Interviewer: We're discussing an antibody Fv, one heavy and one light chain, against the chaperone NapD from Alphaproteobacteria. Here are the two sequences.
Target, NapD: MSISSLVMHVRPEAIDAVTVALGEFEGVELHAVTEDSRLVVTVDQPDNRKASDTLTRLQGLSGVLNASLIYNYFEPDTDAKEEGDDSL
Starting antibody, heavy then light chain: VH: EVQLQQSGPELEKPGASVKISCMASGYTSNNLDMNWVKQSNGKSLEWIGNIYLAEGIARYNQKFKDKATLTVDKSSSTAYMQLKSLTSEDSAVYYCAREDPDDRAPGGMAYWGQGTSVTVSS VL: DIVMTQSPATLSVTPGDRVSLSCRASQSVLSFLHWYQQKSHESPRLLIKYNKPVGIPSRFSGSGSGSDFTLSINSVEPEDVGVYYCQNTYYEPLTFGSGTKLEIK

Co-folded model of the target and the binder:
């Protein structure tokens, strides 16, 4: 599982359209829209590859100026794993 | 009401650079993207990139990132596109195009300049 | 890159005909698609933004979502001659289709 927090800098005029587009991304949640045209977003994906793909797609949305990764947490999926040492 | 006036035609030799201007009048808002579009042979339209006028932040089609440089002079409401290392492949009509300031959808090109013809010959 | 495929390449019609122009995206663009008209020796002109006409005759309409879009002209007029382009406005690069040329026969 991979959980990332992003700050997306979006043109003020594009906030509504980007918000609609975010709704089509699986594992993506909008948490806040700031007064200075930033969107606080989380990306929750099964692995780092899918999270990286999602980040790339979010940065390419029309109206997005840039996106900054704030925090990333990754842990191998333990639901499907046999007993092992994955606590550290 | 918004009018985009582009600089005139360019005839250049291979290897040269050209800088095309696009001046906005009628309604002056900096909260918009200025887009640049290449049209080859009167047919193919290619998005080169855009620049957010308020902050001068440019985004590029990867195909053009080593060819085009987008800038803006906020005080004059003028956007610029520089094309470098010209080849015959760069011969085209280049448009600037801009969103409607009263519209809240990205990527819409409601206002277009008249086009600037660039001809690269040997 | 999202590839925009337009068909037919040329459409020859009689005034008064109802016509449909197709645009297909290689990936979903949701509803973020625009249509432009370019008449001979003119700049492109935005016709339809997200399936909504933009200050143009009501005979023009856009429909579709996802990857399949249609521009419809209920009753073609002679002044509608030109090339029609669709554009992906969902993801950069904001790619255009190759165009459909509308002619009067």
């Amino acid at each position: 599982m991979s959980i990332s927090s992003l700050v997306m800098h979006v043109r003020p005029e594009a906030i509504d359209a980007v918000t609609v587009a975010l709704g089509e991304f699986e594992g993506v949640e909008l948490h806040a829209v700031t007064e200075d045209s930033r969107l606080v977003v989380t990306v929750d994906q099964p692995d780092n590859r899918k999270a990286s793909d999602t980040l790339t797609r979010l940065q390419g949305l029309s109206g997005v100026l840039n996106a900054s990764l704030i925090y990333n947490y990754f842990e191998p999926d333990t639901d499907a794993k046999e007993e092992g040492d994955d606590s550290l | 009401e918004v009018q985009l006036q582009q600089s005139g035609p360019e005839l250049e030799k291979p290897g040269a650079s050209v800088k095309i201007s696009c001046m906005a009048s009628g309604y002056t808002s900096n909260n918009l993207d200025m887009n640049w579009v290449k049209q080859s042979n009167g047919k193919s339209l290619e998005w080169i990139g855009n620049i957010y006028l308020a902050e001068g932040i440019a985004r590029y089609n990867q195909k053009f990132k080593d060819k085009a440089t987008l800038t803006v002079d906020k005080s004059s409401s003028t956007a610029y596109m520089q094309l470098k290392s010209l080849t015959s492949e760069d011969s085209a009509v280049y448009y600037c195009a801009r969103e409607d300031p009263d519209d809240r959808a990205p990527g819409g090109m409601a206002y277009w300049g008249q086009g600037t013809s660039v001809t690269v010959s040997s | 890159d999202i590839v925009m495929t337009q068909s037919p390449a040329t459409l020859s019609v009689t005034p008064g005909d109802r016509v449909s122009l197709s645009c297909r995206a290689s990936q979903s663009v949701l509803s973020f698609l625009h249509w432009y008209q370019q008449k001979s020796h003119e700049s492109p002109r935005l016709l339809i933004k997200y399936n909504k006409p933009v200050g143009i005759p009501s005979r023009f309409s856009g429909s579709g979502s996802g990857s399949d879009f249609t521009l419809s002209i209920n009753s073609v007029e002679p002044e509608d001659v030109g090339v029609y382009y669709c554009q992906n406005t969902y993801y950069e690069p904001l790619t255009f289709g190759s165009g459909t040329k509308l002619e009067i026969k």
What does the site look like?

Designer: Residues are numbered sequentially along each chain. The antibody sits across a helical face of NapD and the loops and strands beside it. The heavy chain covers His9, Arg11, Glu13 and Leu65, with Pro106 reaching Ala14 and Ala17. The light chain covers Ala17 to Glu24 and the stretch from Arg57 to Ser62. So the site mixes charged residues, small nonpolar ones and exposed backbone. Nothing here is measured: the structures, and every effect on binding, come from a prediction model's own scoring of the interface.

Interviewer: Trial 1 is heavy Arg59Val, in CDR-H2. How would you characterise its impact on the bound state?

Designer: The bound state is predicted to be destabilised, so the starting design stays the best design so far. The Arg59 side chain hydrogen-bonds to the target's backbone at Gln59, Val64 and Leu65. Valine's contacts aren't confidently placed, but its nonpolar side chain can't make those hydrogen bonds, which probably explains the loss.

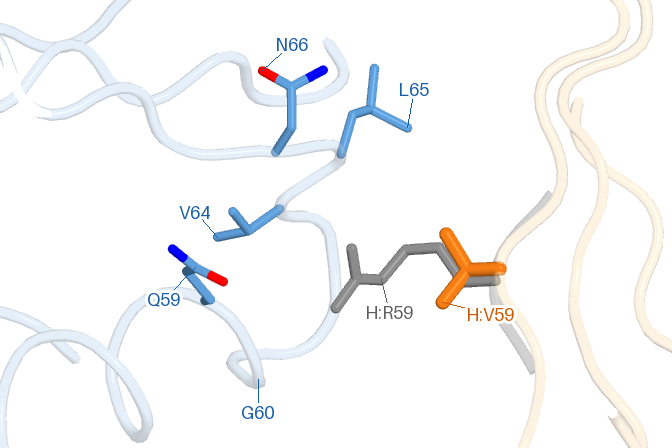
Heavy Arg59Val, laid onto the earlier design's pose, with the old side chain gray, the new one orange and target residues Gln59, Val64 and Leu65 among those in blue. These views use one predicted model apiece and draw its polar contacts as dashes; some don't hold up in repeat predictions, and the text doesn't count them.

Interviewer: Trial 2 is light Glu92Ile, in CDR-L3. Is the variant predicted to improve on the best design so far?

Designer: Yes, an improvement in the prediction, and the mutation is carried forward. Glu92 pairs backbone to backbone with the target's Gly60. Ile92 keeps that pairing and adds side-chain packing on Gly60. Two heavy-chain contacts disappear, Leu32 on Glu13 and the Arg59 hydrogen bond to Leu65. The likely reason for the gain is that a nonpolar side chain suits this spot better than a charged one.

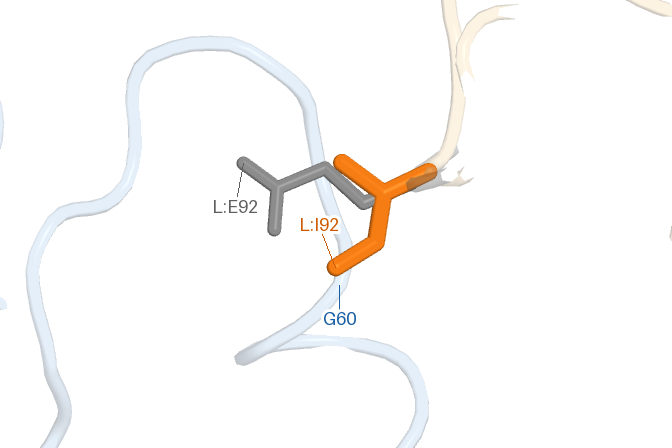
Light Glu92Ile beside the target's Gly60.

Interviewer: Trial 3 is heavy Arg59Val again, now alongside light Ile92. Does it compromise recognition of the target?

Designer: Yes, recognition is predicted to be badly compromised, a larger drop than in trial 1, and the mutation is dropped. Arg59 now hydrogen-bonds to the backbone of Gln59 and Val64. Valine again has no clearly predicted contacts, and the same inference holds: the polar reach is gone.

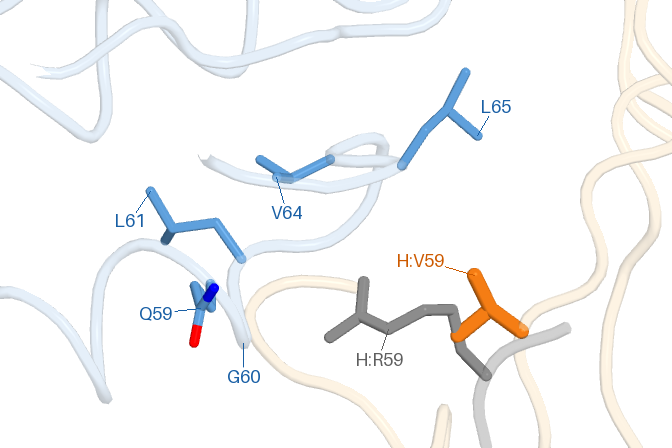
Heavy Arg59Val in the Ile92 background, with target residues Gln59, Val64 and Leu65 among those drawn.

Interviewer: Trial 4 is heavy Gly107Phe, in CDR-H3. Is it likely to gain or lose affinity?

Designer: Likely to gain affinity, by the prediction, and Phe107 joins the best design so far. Gly107 has no side chain and only grazes the target's Arg11 and Ser62. Phe107 packs on Ala14, Ala17, Ser62 and Gly63. A large aromatic ring probably pays here because the target's residues are small and leave it room.

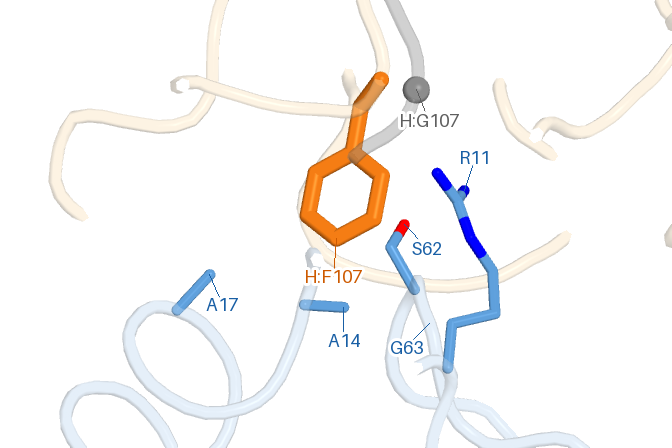
Heavy Gly107Phe with target residues Ala14, Ala17, Ser62 and Gly63 among those drawn.

Interviewer: Trial 5 is light Tyr90Thr, in CDR-L3. What does it do to the bound state?

Designer: The bound state is predicted to be strongly destabilised, and Tyr90 stays. Tyr90 packs on the target's Ala21 and Leu61 and pairs through its backbone with Ser62. Thr90 keeps the pairing but loses the packing. Neighbouring light Tyr91 gains contacts with Phe25 and Arg57, evidently not enough to compensate. The smaller side chain probably leaves the nonpolar patch poorly covered.

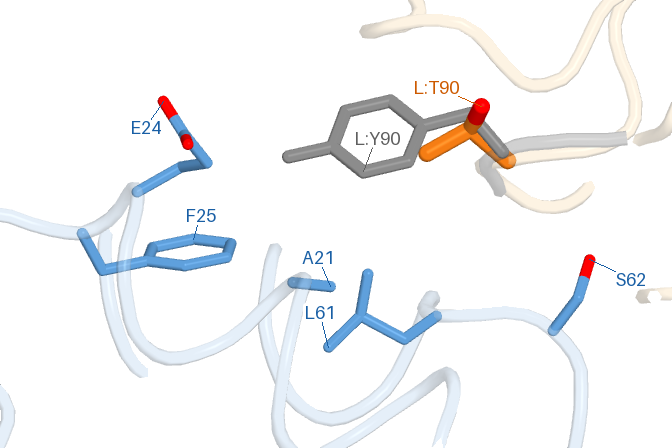
Light Tyr90Thr with target residues Ala21, Leu61 and Ser62 among those drawn.

Interviewer: Trial 6 is heavy Glu55Asp, in CDR-H2. Does it improve on the best design so far?

Designer: No, a large step backward in the prediction, and Glu55 is kept. Glu55 hydrogen-bonds to the target's His9, while Asp55 has no confidently predicted contact. The charge is the same but the side chain is one carbon shorter, so reach is the likely problem.

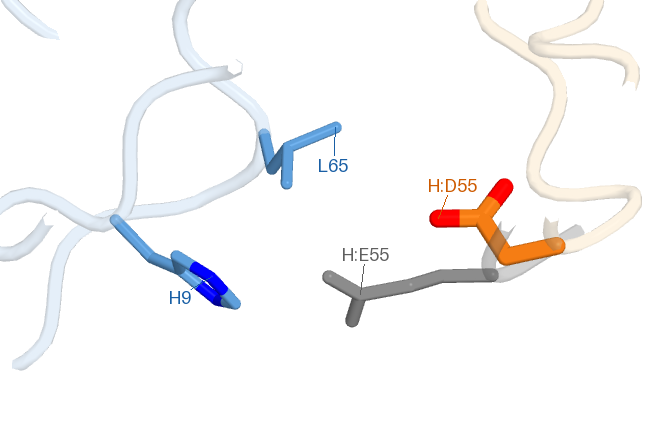
Heavy Glu55Asp with target residues His9 and Leu65.

Interviewer: Trial 7 pairs two mutations, heavy Asn31Arg in CDR-H1 + light Leu94Tyr in CDR-L3. Does the pair compromise recognition?

Designer: No, recognition is predicted to improve, and both are carried forward. Asn31 makes a backbone hydrogen bond to the target's Arg11; Arg31 instead packs on Pro12 and forms a salt bridge with Glu13. Leu94 only skims Ser62, whereas Tyr94 packs on it and hydrogen-bonds to it. Heavy Tyr52 also gains a hydrogen bond to Glu13. Both changes add plausible polar contacts, but this trial alone can't divide the credit.

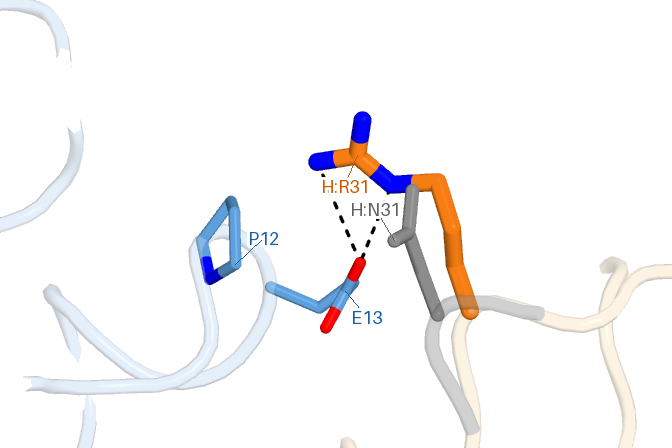
Heavy Asn31Arg, one of the two mutations in this trial, with target residues Pro12 and Glu13.

Interviewer: Trial 8 is heavy Ile57Val, in CDR-H2. Would affinity rise or fall?

Designer: Likely neither; the predicted affinity roughly holds, and the best design so far keeps Ile57. Both side chains pack on the target's Leu65. They are similar in shape and equally nonpolar, which probably makes them nearly interchangeable.

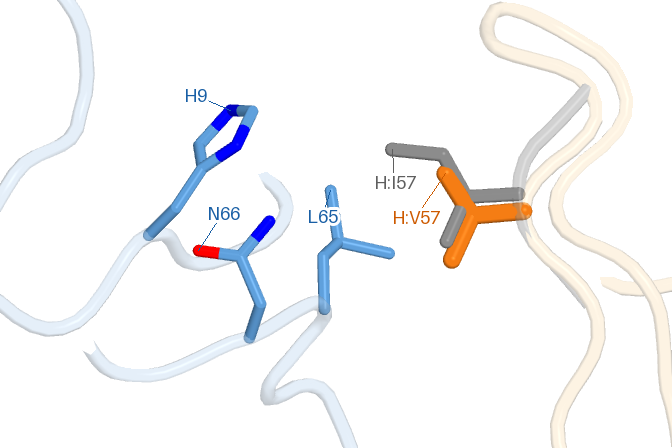
Heavy Ile57Val with target residues His9, Leu65 and Asn66.

Interviewer: Trial 9 is heavy Phe107Leu. How does it affect the bound state?

Designer: It is predicted to be strongly destabilising, so Phe107 stays. Leu107 keeps the contact with the target's Ser62 but loses Ala14, Ala17 and Gly63. Heavy Tyr52 also loses its hydrogen bond to Glu13. Leucine is nonpolar too, so the ring's greater size seems to matter.

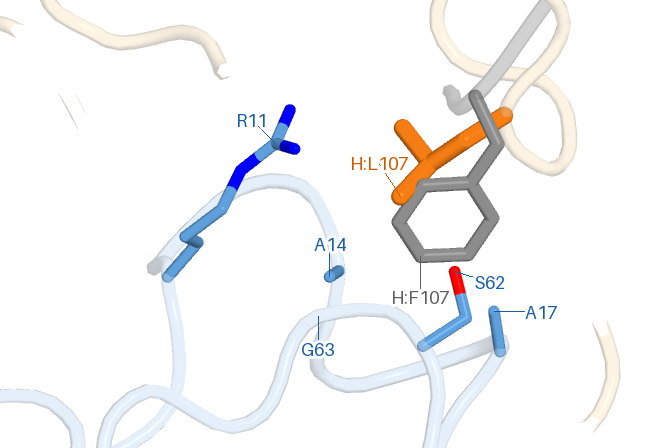
Heavy Phe107Leu with target residues Ala14, Ala17, Ser62 and Gly63 among those drawn.

Interviewer: Trial 10 is heavy Asp33Ser, in CDR-H1. Better or worse than the best design so far?

Designer: Worse, by the prediction, and Asp33 remains. Asp33 packs on the target's Arg11 and forms a salt bridge with it. Ser33 manages only a hydrogen bond. Giving up a negative charge opposite a positive one is the probable cost.

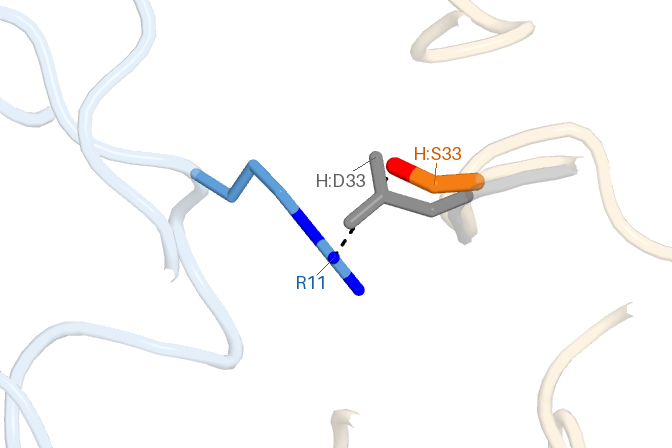
Heavy Asp33Ser with the target's Arg11.

Interviewer: Trial 11 is heavy Ile57Trp, at the position tried in trial 8. Is recognition compromised?

Designer: Yes, recognition is predicted to be weaker, and Ile57 is kept. Trp57 still packs on the target's Leu65 and even adds Asn66, so the listed contacts don't explain the loss. One possibility is that so bulky a side chain fits poorly here.

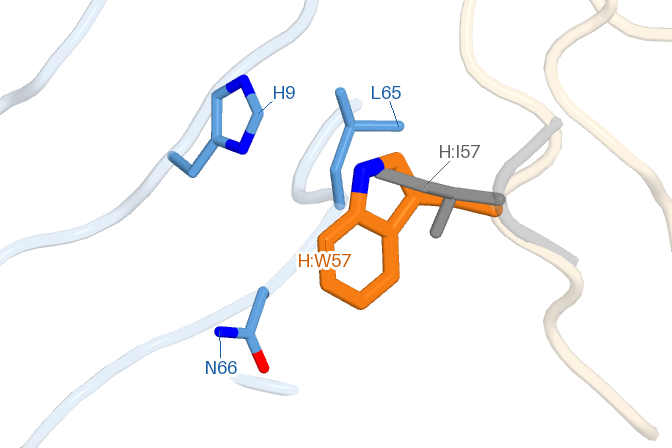
Heavy Ile57Trp with target residues His9, Leu65 and Asn66.

Interviewer: Trial 12 is heavy Phe107Gly, which restores the starting residue in the current background. Gain or loss of affinity?

Designer: A large predicted loss, and Phe107 stays. Gly107 only brushes the target's Ser62, and the packing on Ala14, Ala17 and Gly63 goes. Heavy Pro106 and light Leu30 each pick up a contact, without rescuing the design. The missing ring is the likely reason, consistent with trials 4 and 9.

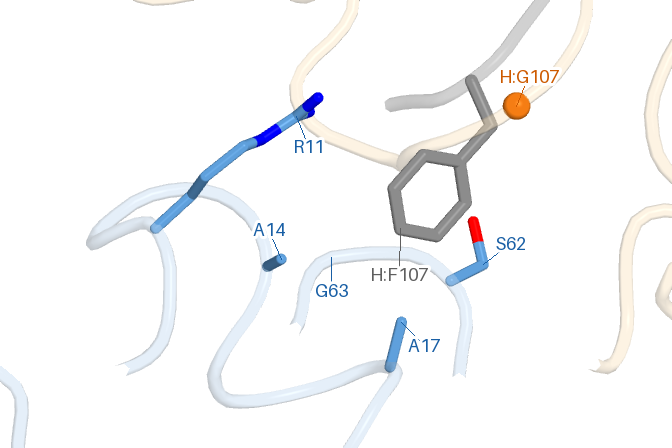
Heavy Phe107Gly with target residues Ala14, Ala17, Ser62 and Gly63 among those drawn.

Interviewer: Trial 13 is heavy Arg31Asn, leaving light Tyr94 in place. What happens to the bound state?

Designer: It is predicted to be essentially unaltered, and the best design so far keeps Arg31. Asn31 loses the salt bridge with the target's Glu13 but still packs on it. This also clarifies trial 7: Tyr94 without Arg31 scores about as well as the pair, so most of that predicted gain appears to come from Tyr94.

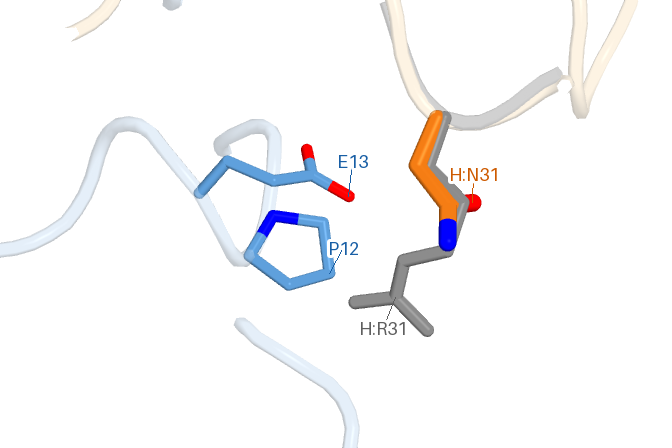
Heavy Arg31Asn with target residues Pro12 and Glu13.

Interviewer: Trial 14 is heavy Tyr52Val, in CDR-H2. Is it an improvement?

Designer: No, it is predicted to be far worse, and Tyr52 is retained. Tyr52 packs on the target's Arg11, Glu13 and Leu65 and hydrogen-bonds to Glu13. Val52 keeps only Leu65, and heavy Glu55 loses its hydrogen bond to His9. Valine is probably too small, and lacks the polar group, to serve this mixed surface.

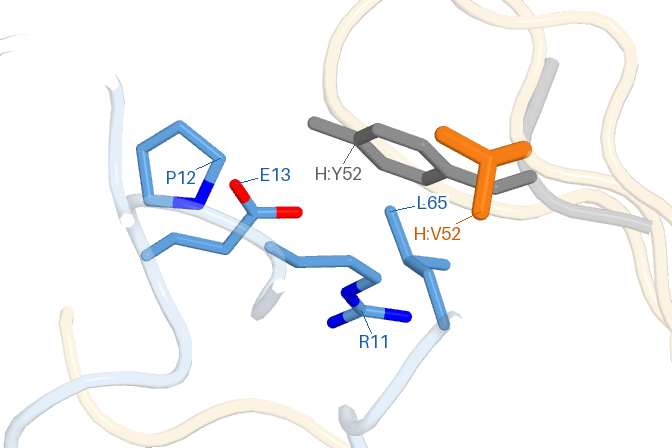
Heavy Tyr52Val with target residues Arg11, Pro12, Glu13 and Leu65.

Interviewer: Trial 15 combines light Leu30Trp in CDR-L1 + light Tyr90Gln in CDR-L3. Does this compromise recognition?

Designer: Yes, severely in the prediction, and neither is kept. Trp30 holds the contact with the target's Glu24 and adds Ala21. Gln90 keeps its backbone bonds to Ser62 but loses the packing on Ala21 and Leu61. That loss echoes trial 5, so it may well contribute, but the two effects can't be separated.

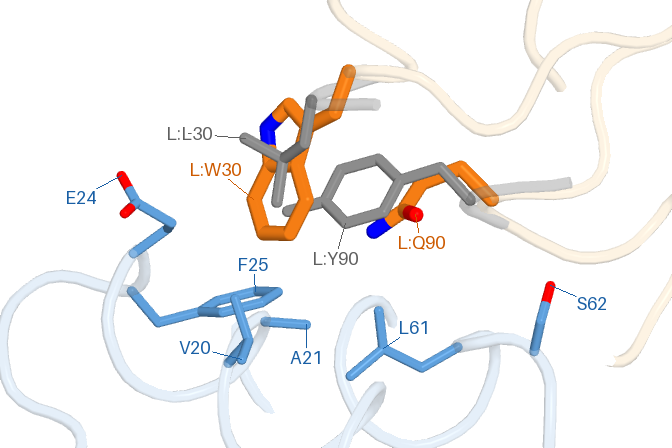
Light Leu30Trp + Tyr90Gln with target residues Ala21, Glu24, Leu61 and Ser62 among those drawn.

Interviewer: Trial 16 is heavy Arg59Asp. Should it gain or lose affinity?

Designer: It is predicted to lose a great deal, and Arg59 stays. Arg59 lies near the target's Arg11, a like charge, yet hydrogen-bonds to the backbone of Val64. Asp59 has no confident contacts. It is shorter and oppositely charged, so it probably can't replace that bond.

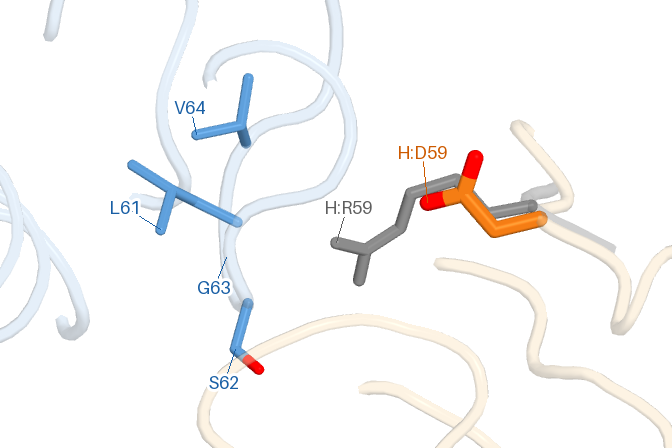
Heavy Arg59Asp with target residues Leu61, Ser62, Gly63 and Val64.

Interviewer: Trial 17 is heavy Glu99Lys, in CDR-H3. What is the impact on the bound state?

Designer: Strong destabilisation is predicted, and Glu99 remains. Glu99 forms a salt bridge with the target's Arg11. Lys99 has no reliably placed contacts, and putting a positive charge where Arg11 is already positive likely turns attraction into repulsion.

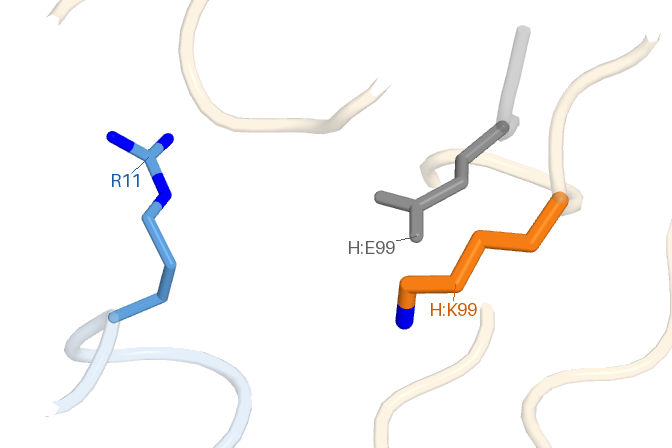
Heavy Glu99Lys with the target's Arg11.

Interviewer: Trial 18 is light Tyr91Met, in CDR-L3. How does it compare with the best design so far?

Designer: Better, by the prediction, and Met91 is carried forward. Tyr91 packs on the target's Phe25, Arg57, Gly60 and Leu61 and hydrogen-bonds to Arg57. Met91 keeps only Arg57 and Leu61. Heavy Arg59 regains a hydrogen bond to the backbone of Gln59, but overall the contacts don't account for the gain.

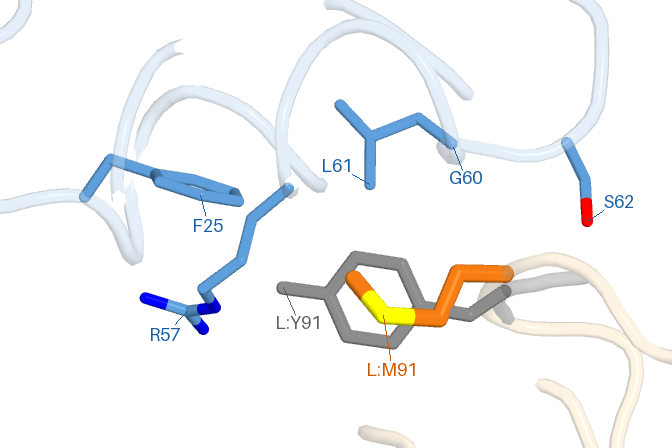
Light Tyr91Met with target residues Phe25, Arg57, Gly60 and Leu61 among those drawn.

Interviewer: Which design stands as the overall best?

Designer: The one from trial 18. It carries heavy Asn31Arg + Gly107Phe and light Tyr91Met + Glu92Ile + Leu94Tyr, and is predicted to bind far better than the start, with a confidently modelled interface. Whether it really binds is unknown.
Best design, heavy then light chain: VH: EVQLQQSGPELEKPGASVKISCMASGYTSNRLDMNWVKQSNGKSLEWIGNIYLAEGIARYNQKFKDKATLTVDKSSSTAYMQLKSLTSEDSAVYYCAREDPDDRAPFGMAYWGQGTSVTVSS VL: DIVMTQSPATLSVTPGDRVSLSCRASQSVLSFLHWYQQKSHESPRLLIKYNKPVGIPSRFSGSGSGSDFTLSINSVEPEDVGVYYCQNTYMIPYTFGSGTKLEIK

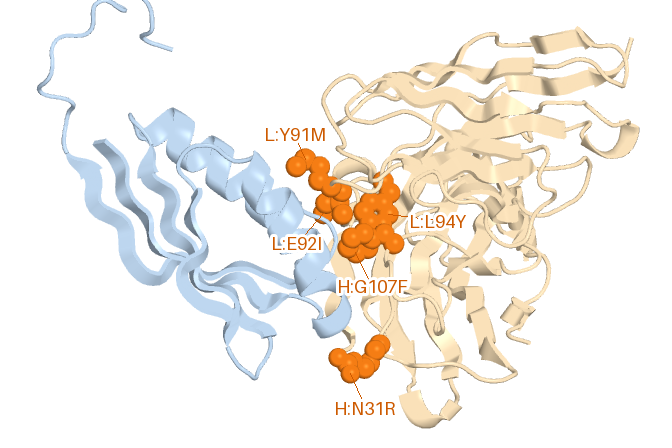
The whole final complex, with the target pale blue, the antibody pale orange and the side chains that differ from the start shown as orange spheres.

Interviewer: What, then, does this target want from a binder?

Designer: The predictions favor negative charge facing the target's Arg11: heavy Asp33 and Glu99 both serve there, and a lysine at 99 is one to avoid. Heavy Glu55 needs its full length to reach His9. Heavy Arg59 should stay a long hydrogen-bonding side chain that reaches the backbone around Gln59 and Val64; valine and aspartate both fail there.

For packing, heavy 107 wants a large aromatic against Ala14, Ala17 and Gly63, since leucine and glycine both fall far short. Heavy Tyr52 and light Tyr90 also look hard to replace with smaller side chains, though the glutamine at light 90 was tried only together with Trp30. Heavy 57 accepts isoleucine or valine on Leu65, but not tryptophan.

On the light chain, a nonpolar residue at 92 suits Gly60, and tyrosine at 94 suits Ser62. Methionine at 91 is favored for reasons the contacts leave open. Heavy 31 is tolerant: arginine and asparagine come out about equal. The broader lesson is to keep the backbone pairing at Gly60 and Ser62, but not to rely on it alone: Thr90 preserves it and still loses badly in the prediction.